The target is an Activator of Hsp90 ATPase homologue 1/2-like C-terminal domain-containing protein from Actinomycetes, and the chain used here may be just one domain of it. Every structure and every ranking below came out of computation, and nothing was tested at the bench.

Target sequence: MTSTGTYSAVSDDRRTVTFVRVLPAPPGRVWTALTSSADLGVWLAPATIEPRVGGAVRIEFGGEDRTTGSVLTWDPPHTLEHEWHHPGDDRSVVRYDLRAVDGGTELTLVHQLLQSGQAPGYGAGWHAHLDALAARLTGATHDWDAAFADQLPRYRVLAG

The binder is a 63-residue minibinder, and each round changed the best version found so far, called the current lead.

Starting binder: MTIRELLRAFRPEPFIHRYIRRKVERGGSPDSDDEVDPEVLREIAEDLPDVAAWVERRRRRRR

Predicted starting complex, target first:
């Protein structure tokens, strides 16, 4: 079982979700997976991230809508932080921290400023996407849709 | 209800929206003004309680 995300409430209507995962690759390879369009398109969605503070982030989840933002921190291979703005929602911030550990890389993902109504979907979605990231790094396949649907009721409860 | 109505309701949350869209588009390319196939809607609602709750609230408002 992969580790489950945890929520904290920063106010009545805002949540932060945090995941801690150990990935079976060195920090440099994990960094490439988080930042290259080739990898992002496999485990997350078609995306581009310009490699500098202030760089544009674009993530195409499908349909007419895209998530956009700017890079806030670019410290390879340790820290990526960027804005997250999806149509119809307020801006939020996602941060990845990578630390070398025995067995690979400890990834900490923090997505803060989520509206409470959106938090369960983000939690379940990130859970399933991080499973897909691990699969990408080992050459395995992953059924994100099945994993997302399986996890959403759990994260609905956790997000409270 | 139409596919457009369903997708618009979940637009602000991209992961739920993506899940719903991929389910309604499975095996074809339906027009967004088409009615959601009742069996597909039931599958989505069984998978995602959030959708089930929204469908129920919508049915009460239309009465």
């Amino acid at each position: 079982m992969t580790s489950t995300g945890t929520y904290s409430a920063v106010s009545d209507d805002r949540r932060t979700v945090t995941f801690v995962r150990v990935l079976p690759a060195p920090p440099g390879r994990v960094w490439t997976a988080l930042t290259s369009s080739a990898d992002l398109g496999v485990w997350l969605a078609p995306a581009t991230i310009e490699p500098r503070v202030g760089g544009a982030v674009r993530i195409e989840f499908g349909g007419e809508d895209r998530t956009t933002g700017s890079v806030l921190t670019w410290d390879p291979p340790h820290t990526l932080e960027h804005e997250w703005h999806h149509p119809g929602d307020d801006r939020s911030v996602v941060r990845y921290d990578l630390r070398a550990v025995d067995g690979g890389t400890e990834l900490t993902l923090v997505h803060q400023l989520l509206q409470s109504g959106q938090a369960p979907g983000y939690g379940a979605g990130w859970h399933a996407h991080l499973d897909a990231l691990a699969a990408r790094l080992t050459g395995a396949t992953h059924d994100w849709d099945a994993a997302f649907a399986d996890q959403l009721p759990r994260y609905r409860v956790l997000a409270g | 209800m139409t596919i457009r109505e369903l997708l618009r309701a979940f637009r602000p949350e991209p992961f739920i929206h993506r899940y719903i869209r991929r389910k309604v588009e499975r095996g074809g390319s339906p027009d967004s003004d088409d009615e959601v196939d009742p069996e597909v809607l039931r599958e989505i609602a069984e998978d995602l309680p959030d959708v089930a709750a929204w469908v129920e609230r919508r049915r009460r408002r239309r009465r």

The site on the target is a greasy, strongly aromatic patch with charged residues around it. F61, W84, Y122, W126, W144, F148 and L152 supply most of the nonpolar surface. H129 adds a polar spot, D65 and D145 are acidic, and R156 is basic. The loop stretch from H86 to D89 lies at the edge.

In the starting model, the binder's second helix did most of the work. Its F15 sat among F61, W84, Y122, G125, W126, H129, W144 and F148, while I16 lay against G121, F148 and L152. R18 hydrogen-bonded to the backbone of L44, and R22 paired with D145. Ahead of that helix, R11 formed a salt bridge with D65. Further along the chain, L48 covered F148, A149 and L152, and D50 paired with R156.

Round 1 made three changes, E13D, R18K and Y19H. The trio ranked higher than the starting design and became the current lead. In the loop before helix 2, E13 had rested on the target's Q118 and G121; D13 kept Q118 and added a hydrogen bond to it. On helix 2, K18 kept the bond to the backbone of L44 and gained one to H129, though it no longer touched F61. H19 gave up A149 but hydrogen-bonded to D145, where Y19 had only made contact. The likely common thread is extra polar pairing at the rim of the greasy patch, but the three changes came together, so none can be credited alone.

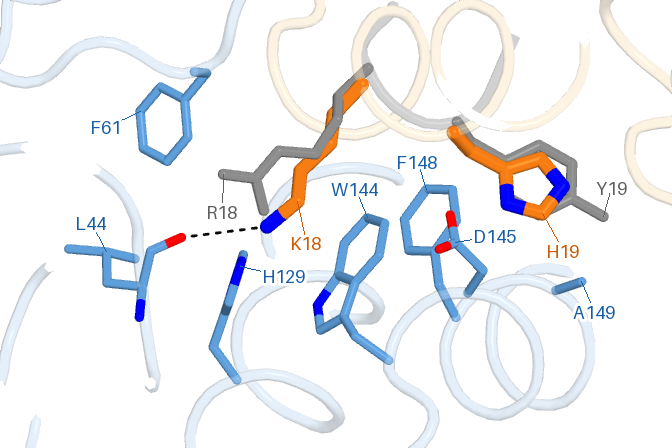
R18K and Y19H on the binder, with the old side chains in gray, the new ones in orange, and target residues including L44, H129, W144, D145 and F148 in blue. Dashes in these pictures mark polar contacts in a single prediction; the text counts only contacts that most of the models share.

Round 2 made two changes, P12G in the loop before helix 2 and A53E on helix 4. Together they were predicted to improve binding, and the double change was carried forward as the current lead. P12 had rested against the target's G88; G12 instead formed a backbone-to-backbone hydrogen bond with P87. A53 had no lasting contact with the target, whereas E53 formed a salt bridge with R156. An acid facing a basic arginine is a sensible gain, but the round doesn't show how much each change contributed.

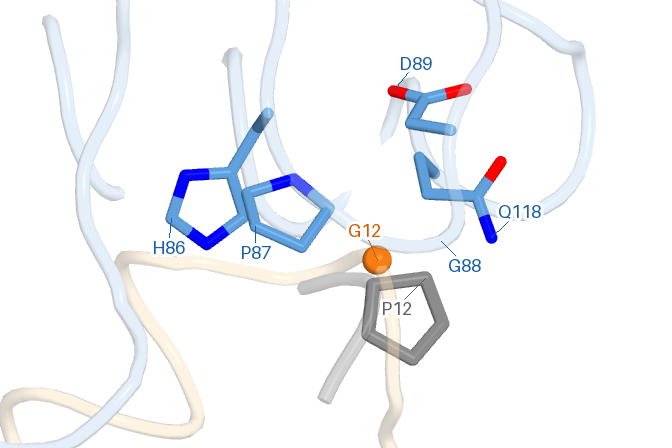
P12G on the binder, near target residues H86, P87, G88, D89 and Q118.

Round 3 made two changes, K18R on helix 2 and D47A on helix 3. The predicted effect was strongly negative, so the current lead stayed as it was. R18 kept the bond to the backbone of L44 and touched F61 again, but the bond to H129 and the contact with W144 were gone. At 47, the aspartate had lain against A149, and the smaller alanine only grazed it. Both positions lost something, so the drop can't be assigned to either one.

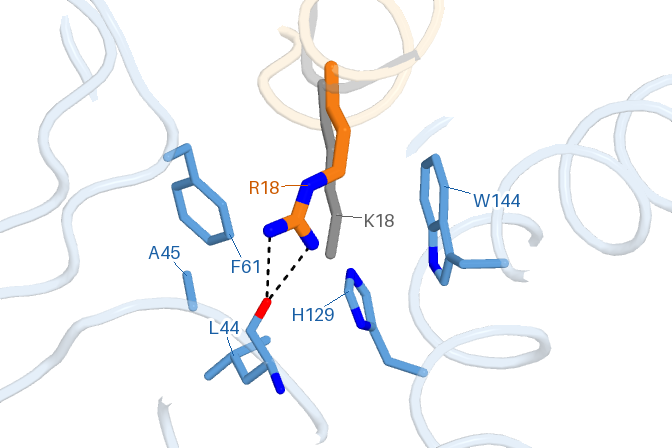
K18R on the binder, with target residues L44, A45, F61, H129 and W144.

Round 4 made one change, P49E, at the start of helix 4. It ranked lower than the current lead, which was kept. P49 had sat against the target's P153 and R156. E49 formed a salt bridge with R156 but lost P153, and the neighboring L48 lost L152. The new salt bridge didn't pay off in the prediction. One possible reason is that D50 and E53 were already there for the same arginine, so a third acid may have added mostly repulsion within the binder.

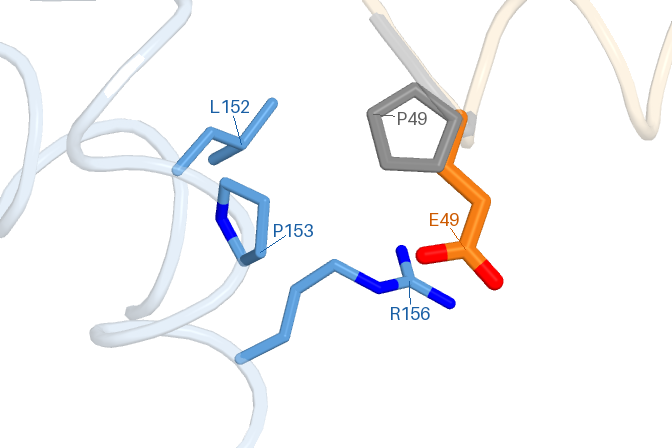
P49E on the binder, with target residues L152, P153 and R156.

Round 5 made two changes, D13T in the loop and I16W on helix 2. This pair was predicted to destabilize the complex by a large margin, and the current lead remained in place. T13 made only fleeting contact with Q118, G121 and Y122, where D13 had rested steadily on Q118. W16 kept F148 and reached L152 as well, and H19 picked up W144. Meanwhile L48 lost L152, P49 lost P153, and D50 lost some of its contact with R156. The bulk of tryptophan may have disturbed those neighbors, but D13T came along with it, so the cause stays open.

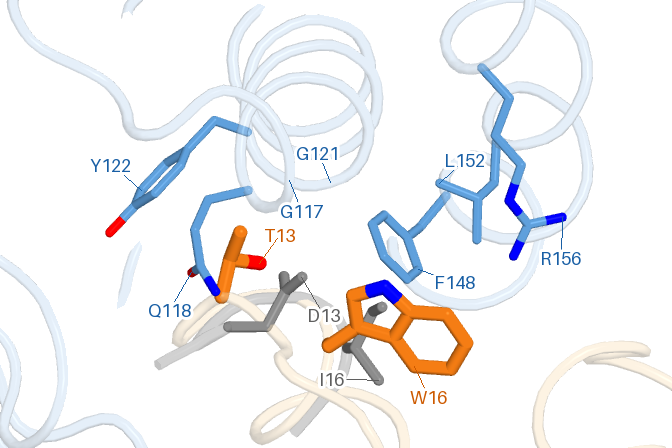
I16W and D13T on the binder, with target residues including Q118, G121, Y122, F148 and L152.

Round 6 made two changes, I16F and R21K, both on helix 2. The result ranked far lower, and the current lead was unchanged. F16 touched G121, F148 and L152, where I16 had touched only F148. K21 kept the salt bridge with D65 and bonded to the backbones of F61 and G62, but no longer lay against G62. The backbone of R11 also gained a hydrogen bond to Q118, while L48 lost L152 and P49 lost P153. On contacts alone this looks like a fair trade, so they don't explain so large a drop.

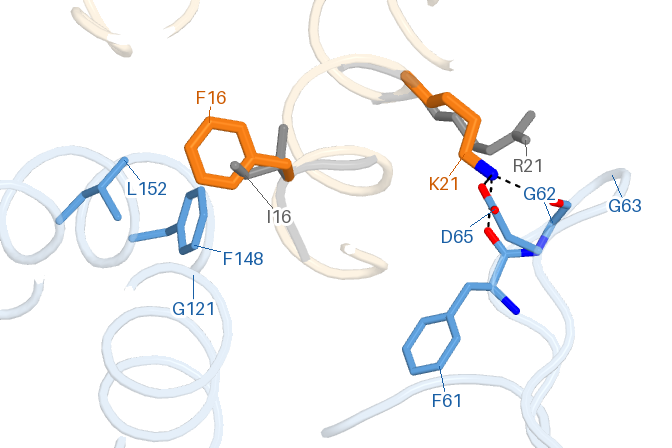
R21K and I16F on the binder, with target residues including G62, D65, G121, F148 and L152.

Round 7 made three changes, H19L, P49E and D50E. The set was expected to reduce affinity, and the current lead held. L19 still covered D145 and F148 but lost the hydrogen bond to D145, which a leucine side chain cannot make. E49 and E50 each formed a salt bridge with R156, yet E53 lost the one it had, and L48 lost L152. That looks like several acids competing for a single arginine. P49E had already ranked lower alone, but the shares of H19L and D50E are unknown.

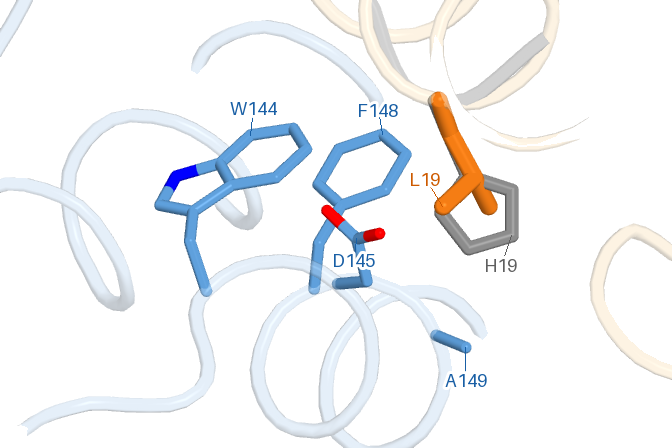
H19L on the binder, with target residues W144, D145, F148 and A149.

Round 8 made three changes, H17N and R21Y on helix 2 and E53K on helix 4. The predicted effect was close to nil, so the current lead was kept. N17 lost H17's hydrogen bond to D65, and Y21 exchanged R21's salt bridge with D65 for contact with G62 and G63. K53 had no lasting contact with the target, as expected for a lysine near the like-charged R156. Against those losses, the binder's R4 and R8 each formed a salt bridge with E64, and K18 touched F61. The new pairs may have offset the lost ones, though the round can't show which mattered.

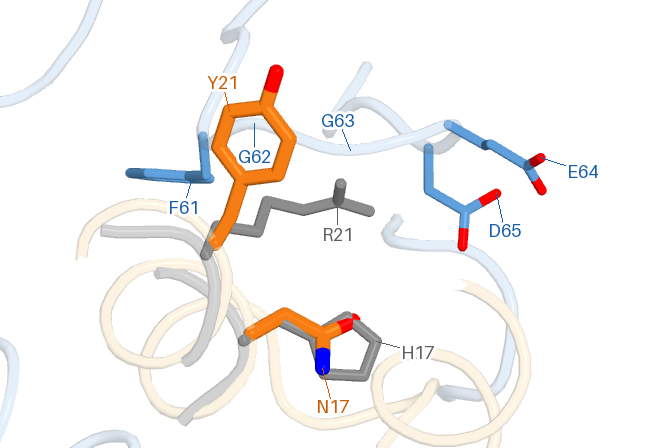
R21Y and H17N on the binder, with target residues F61, G62, G63, E64 and D65.

Round 9 made one change, I16Q on helix 2. It was predicted to stabilize the complex and became the current lead. Q16 stayed against F148, just as I16 had, while P14 lost F61 and P49 lost P153. The contact list therefore shows no gain that would account for the better rank. A cautious guess is that this position tolerates a polar side chain better than a greasy one, as long as F148 stays covered.

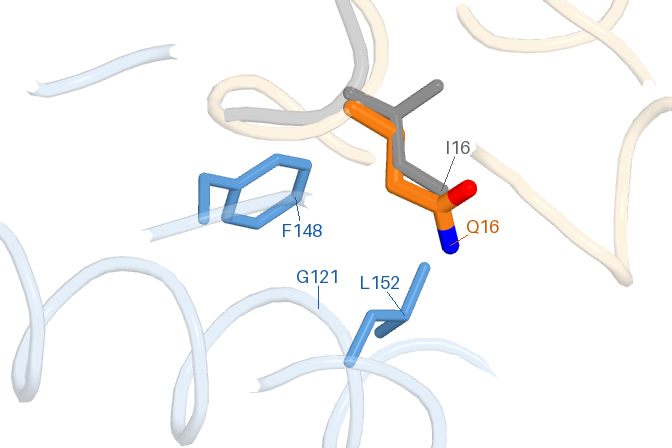
I16Q on the binder, with target residues G121, F148 and L152.

Round 10 made three changes, R26K in a loop and P49E and D50E on helix 4. The combination was predicted to impair binding severely, and the current lead stood. Position 26 had no lasting contact before or after. E49 lost P49's contact with R156, and although E50 kept its salt bridge there, E53 lost its own. R11 also lost its salt bridge with D65, while H17 gained a hydrogen bond to that residue. The crowding of acids around R156 is again a plausible cause, but the three changes weren't separated.

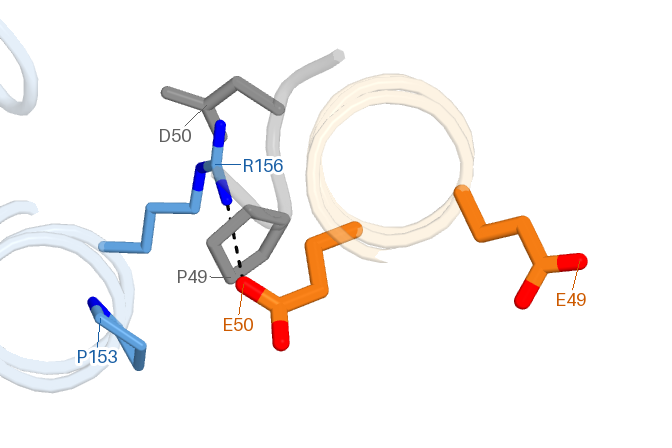
D50E and P49E, with the old binder laid onto the new pose, near target residues P153 and R156.

Round 11 made two changes, R8E on helix 1 and P49E on helix 4. It ranked far below the current lead, which was kept. Neither R8 nor E8 had a lasting contact with the target. E49 formed a salt bridge with R156, and H17 gained a hydrogen bond to D65. The listed contacts improved if anything, so they don't explain the fall. Reversing a charge at position 8 might matter at longer range, but this pair can't show it.

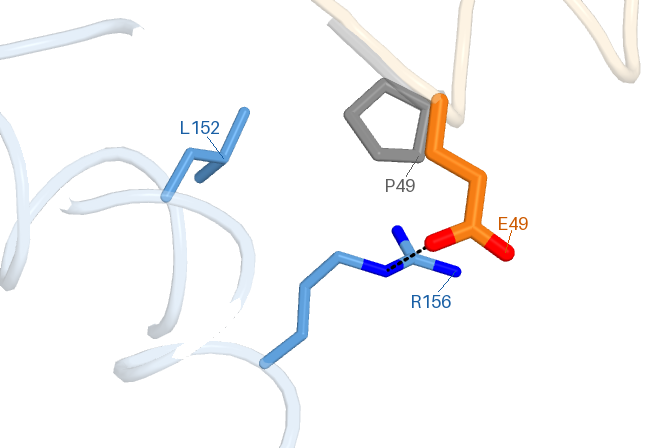
P49E on the binder, with target residues L152 and R156.

Round 12 made one change, R62N, in the tail of the binder. It ranked about level with the current lead, which was not replaced. Neither side chain made lasting contact with the target, and no other contact shifted. A residue that far from the interface would be expected to have little effect.

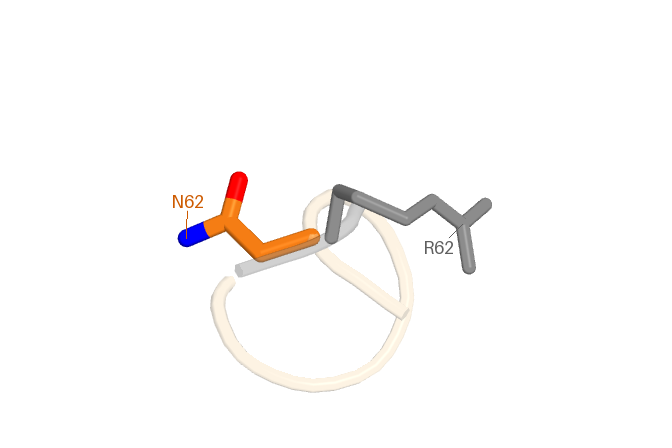
R62N on the binder, with no target residue close enough to be drawn.

Round 13 made one change, P49E, now in a lead carrying Q16. The predicted effect was negative, and large, so the current lead stayed. E49 paired with R156, R11 touched P87, and H17 hydrogen-bonded to D65, with no contact lost. As in round 4, the salt bridge didn't rescue the change. Repulsion from D50 and E53 remains a reasonable inference, not something the contacts prove.

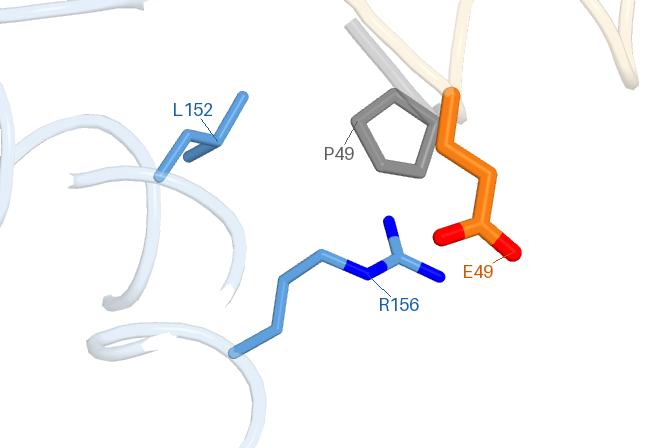
P49E on the binder, with target residues L152 and R156.

Round 14 made three changes, P30S, D50E and R62N. The trio was predicted to weaken binding, and the current lead was retained. Positions 30 and 62 had no lasting contact with the target in either version. E50 kept the salt bridge with R156 and lay closer against it, while R11 exchanged its salt bridge with D65 for contact with G88. R62N had been neutral by itself, so suspicion falls on P30S, D50E or their combination. The lost R11 pair may be part of the reason.

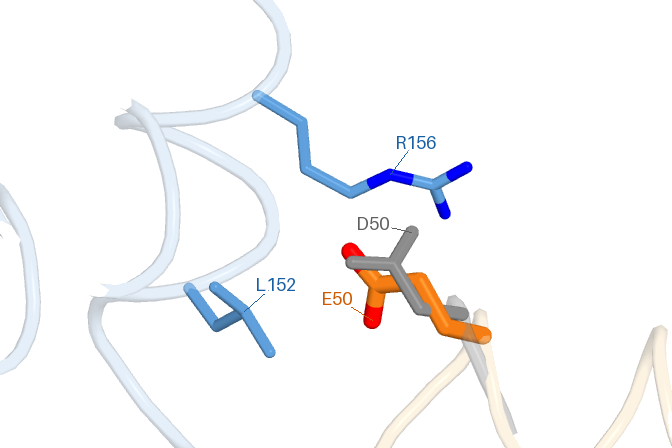
D50E on the binder, with target residues L152 and R156.

Round 15 made three changes, D34G in a loop and P49E and D50E on helix 4. Affinity was expected to drop sharply, and the current lead went on unchanged. Position 34 had no lasting contact either way. E49 had none with the target, so P49's contact with R156 was lost, while E50 held its salt bridge. R11 again lost D65, even as H17 gained a hydrogen bond to it. P49E had done badly alone, which makes it a likely contributor, but the other two can't be cleared.

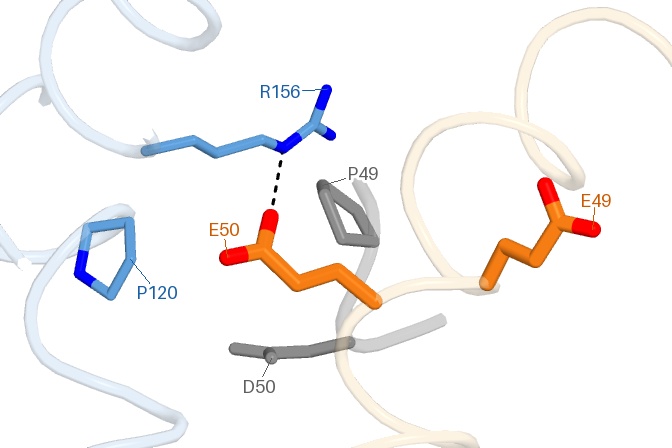
D50E and P49E, with the old binder laid onto the new pose, near target residues P120 and R156.

Round 16 made one change, K18D on helix 2. It was predicted to destabilize the complex strongly, and the current lead was kept. K18 had bonded to the backbone of L44 and to H129 while lying against W144. D18 kept only W144. H17 gained a hydrogen bond to D65 and P14 touched F61, but neither made up the difference. Swapping a long basic side chain for a short acidic one probably cost both polar bonds.

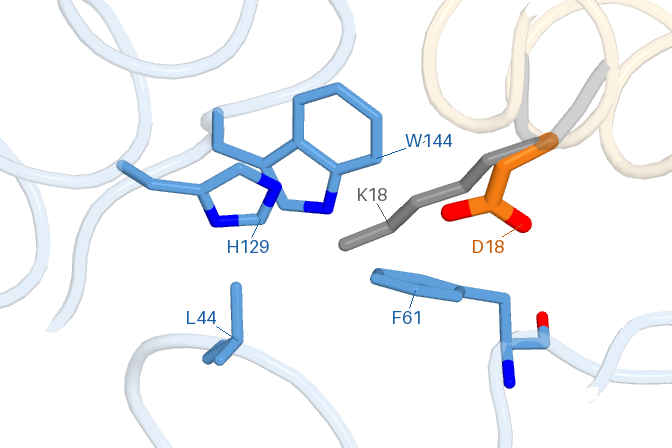
K18D on the binder, with target residues L44, F61, H129 and W144.

Round 17 made one change, F15Y, in the middle of the aromatic patch. It ranked far lower, leaving the current lead in place. Y15 kept most of F15's neighbors and hydrogen-bonded to H129, but it lost W126. K18 lost its bonds to L44 and H129, and R11 lost D65. The added hydroxyl probably sits poorly in such a greasy pocket, and one new hydrogen bond didn't compensate.

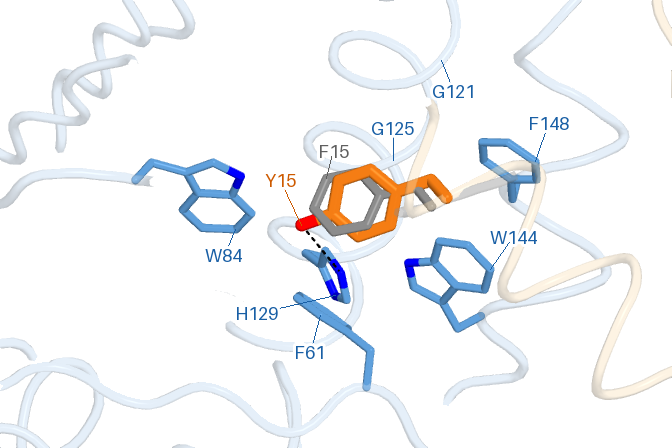
F15Y on the binder, with target residues including F61, W84, H129, W144 and F148.

Round 18 made one change, R21A on helix 2. The prediction was for weaker binding, so the current lead stayed. R21 had rested on G62 in this lead, and A21 had no lasting contact with the target. The simplest reading is size, since alanine is too short to cover G62.

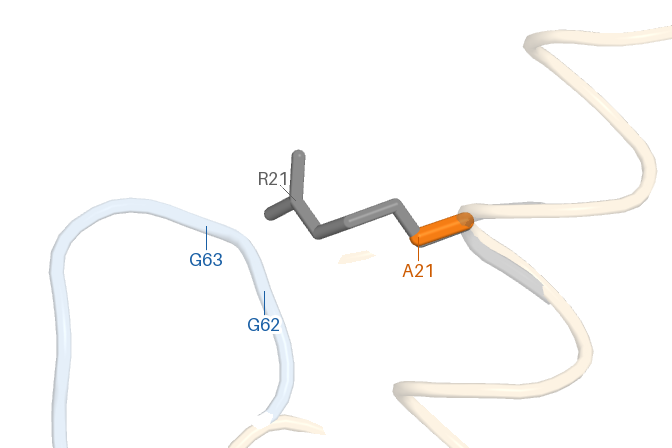
R21A on the binder, with target residues G62 and G63.

Round 19 made three changes, Q16L, K18Q and R21Q, all on helix 2. The set was predicted to impair binding badly, and the current lead was not replaced. L16 still touched F148, but Q18 lost L44, H129 and W144 and moved to F61, and Q21 only brushed G62 and G63. Beyond the changed positions, F15 and L48 both lost F148, and D47 lost A149. Losing two positive charges on this helix may have hurt, but the round doesn't separate that from Q16L.

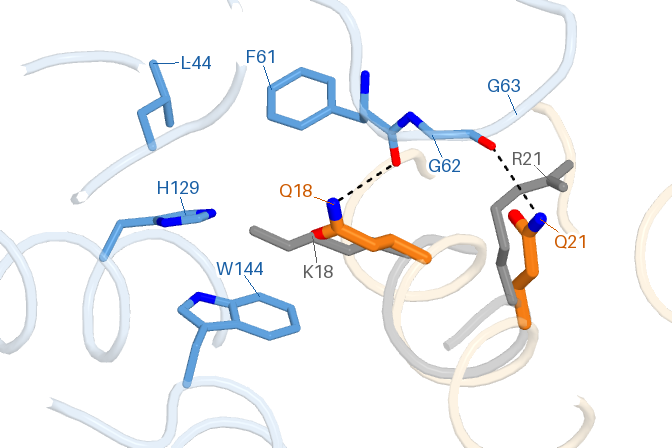
K18Q and R21Q on the binder, with target residues including L44, F61, G62, H129 and W144.

The best design overall was therefore the lead from round 9, which carries P12G, E13D, I16Q, R18K, Y19H and A53E. It ranked far above the starting design, and its predicted interface is a confident one.

Final binder: MTIRELLRAFRGDPFQHKHIRRKVERGGSPDSDDEVDPEVLREIAEDLPDVAEWVERRRRRRR

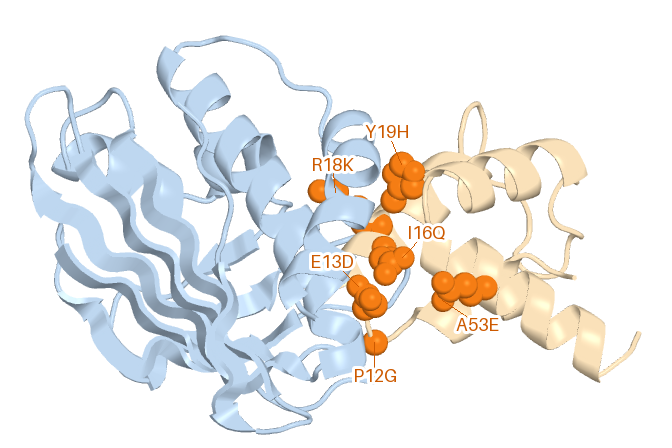
The whole final complex, with the target in pale blue, the binder in pale orange, and the side chains that differ from the start shown as orange spheres.

What the predictions favor for this target is a greasy anchor surrounded by well-placed polar and charged contacts. Position 15 should stay phenylalanine, deep among F61, W84, W126, W144 and F148, since even tyrosine cost a lot. Position 16 is best as glutamine over F148; isoleucine ranked lower in a direct comparison, and tryptophan, phenylalanine and leucine all appeared in sets that did badly.

Position 18 wants a long basic side chain that reaches the backbone of L44 and H129. Lysine looks better than arginine, though those two were only compared alongside other changes, while aspartate was clearly poor. Position 21 should keep its arginine over G62, because alanine ranked lower; tyrosine was tolerated in one mixed set. Histidine at 19, bonded to D145, and aspartate at 13, bonded to or resting on Q118, both belong to the best design, but neither was tested alone. R11 and R22 suit the acidic D65 and D145, though neither was varied.

Around R156, the favored arrangement is D50 and E53 with proline left at 49. Glutamate at 49 lowered the rank both times it was tried alone, even with a salt bridge in the model. D50E appeared only in sets that ranked lower, so it is doubtful rather than ruled out. The broader lesson is to avoid piling more acids around that one arginine, to avoid putting polar groups into the aromatic pocket, and not to assume that an extra modelled contact means a better binder.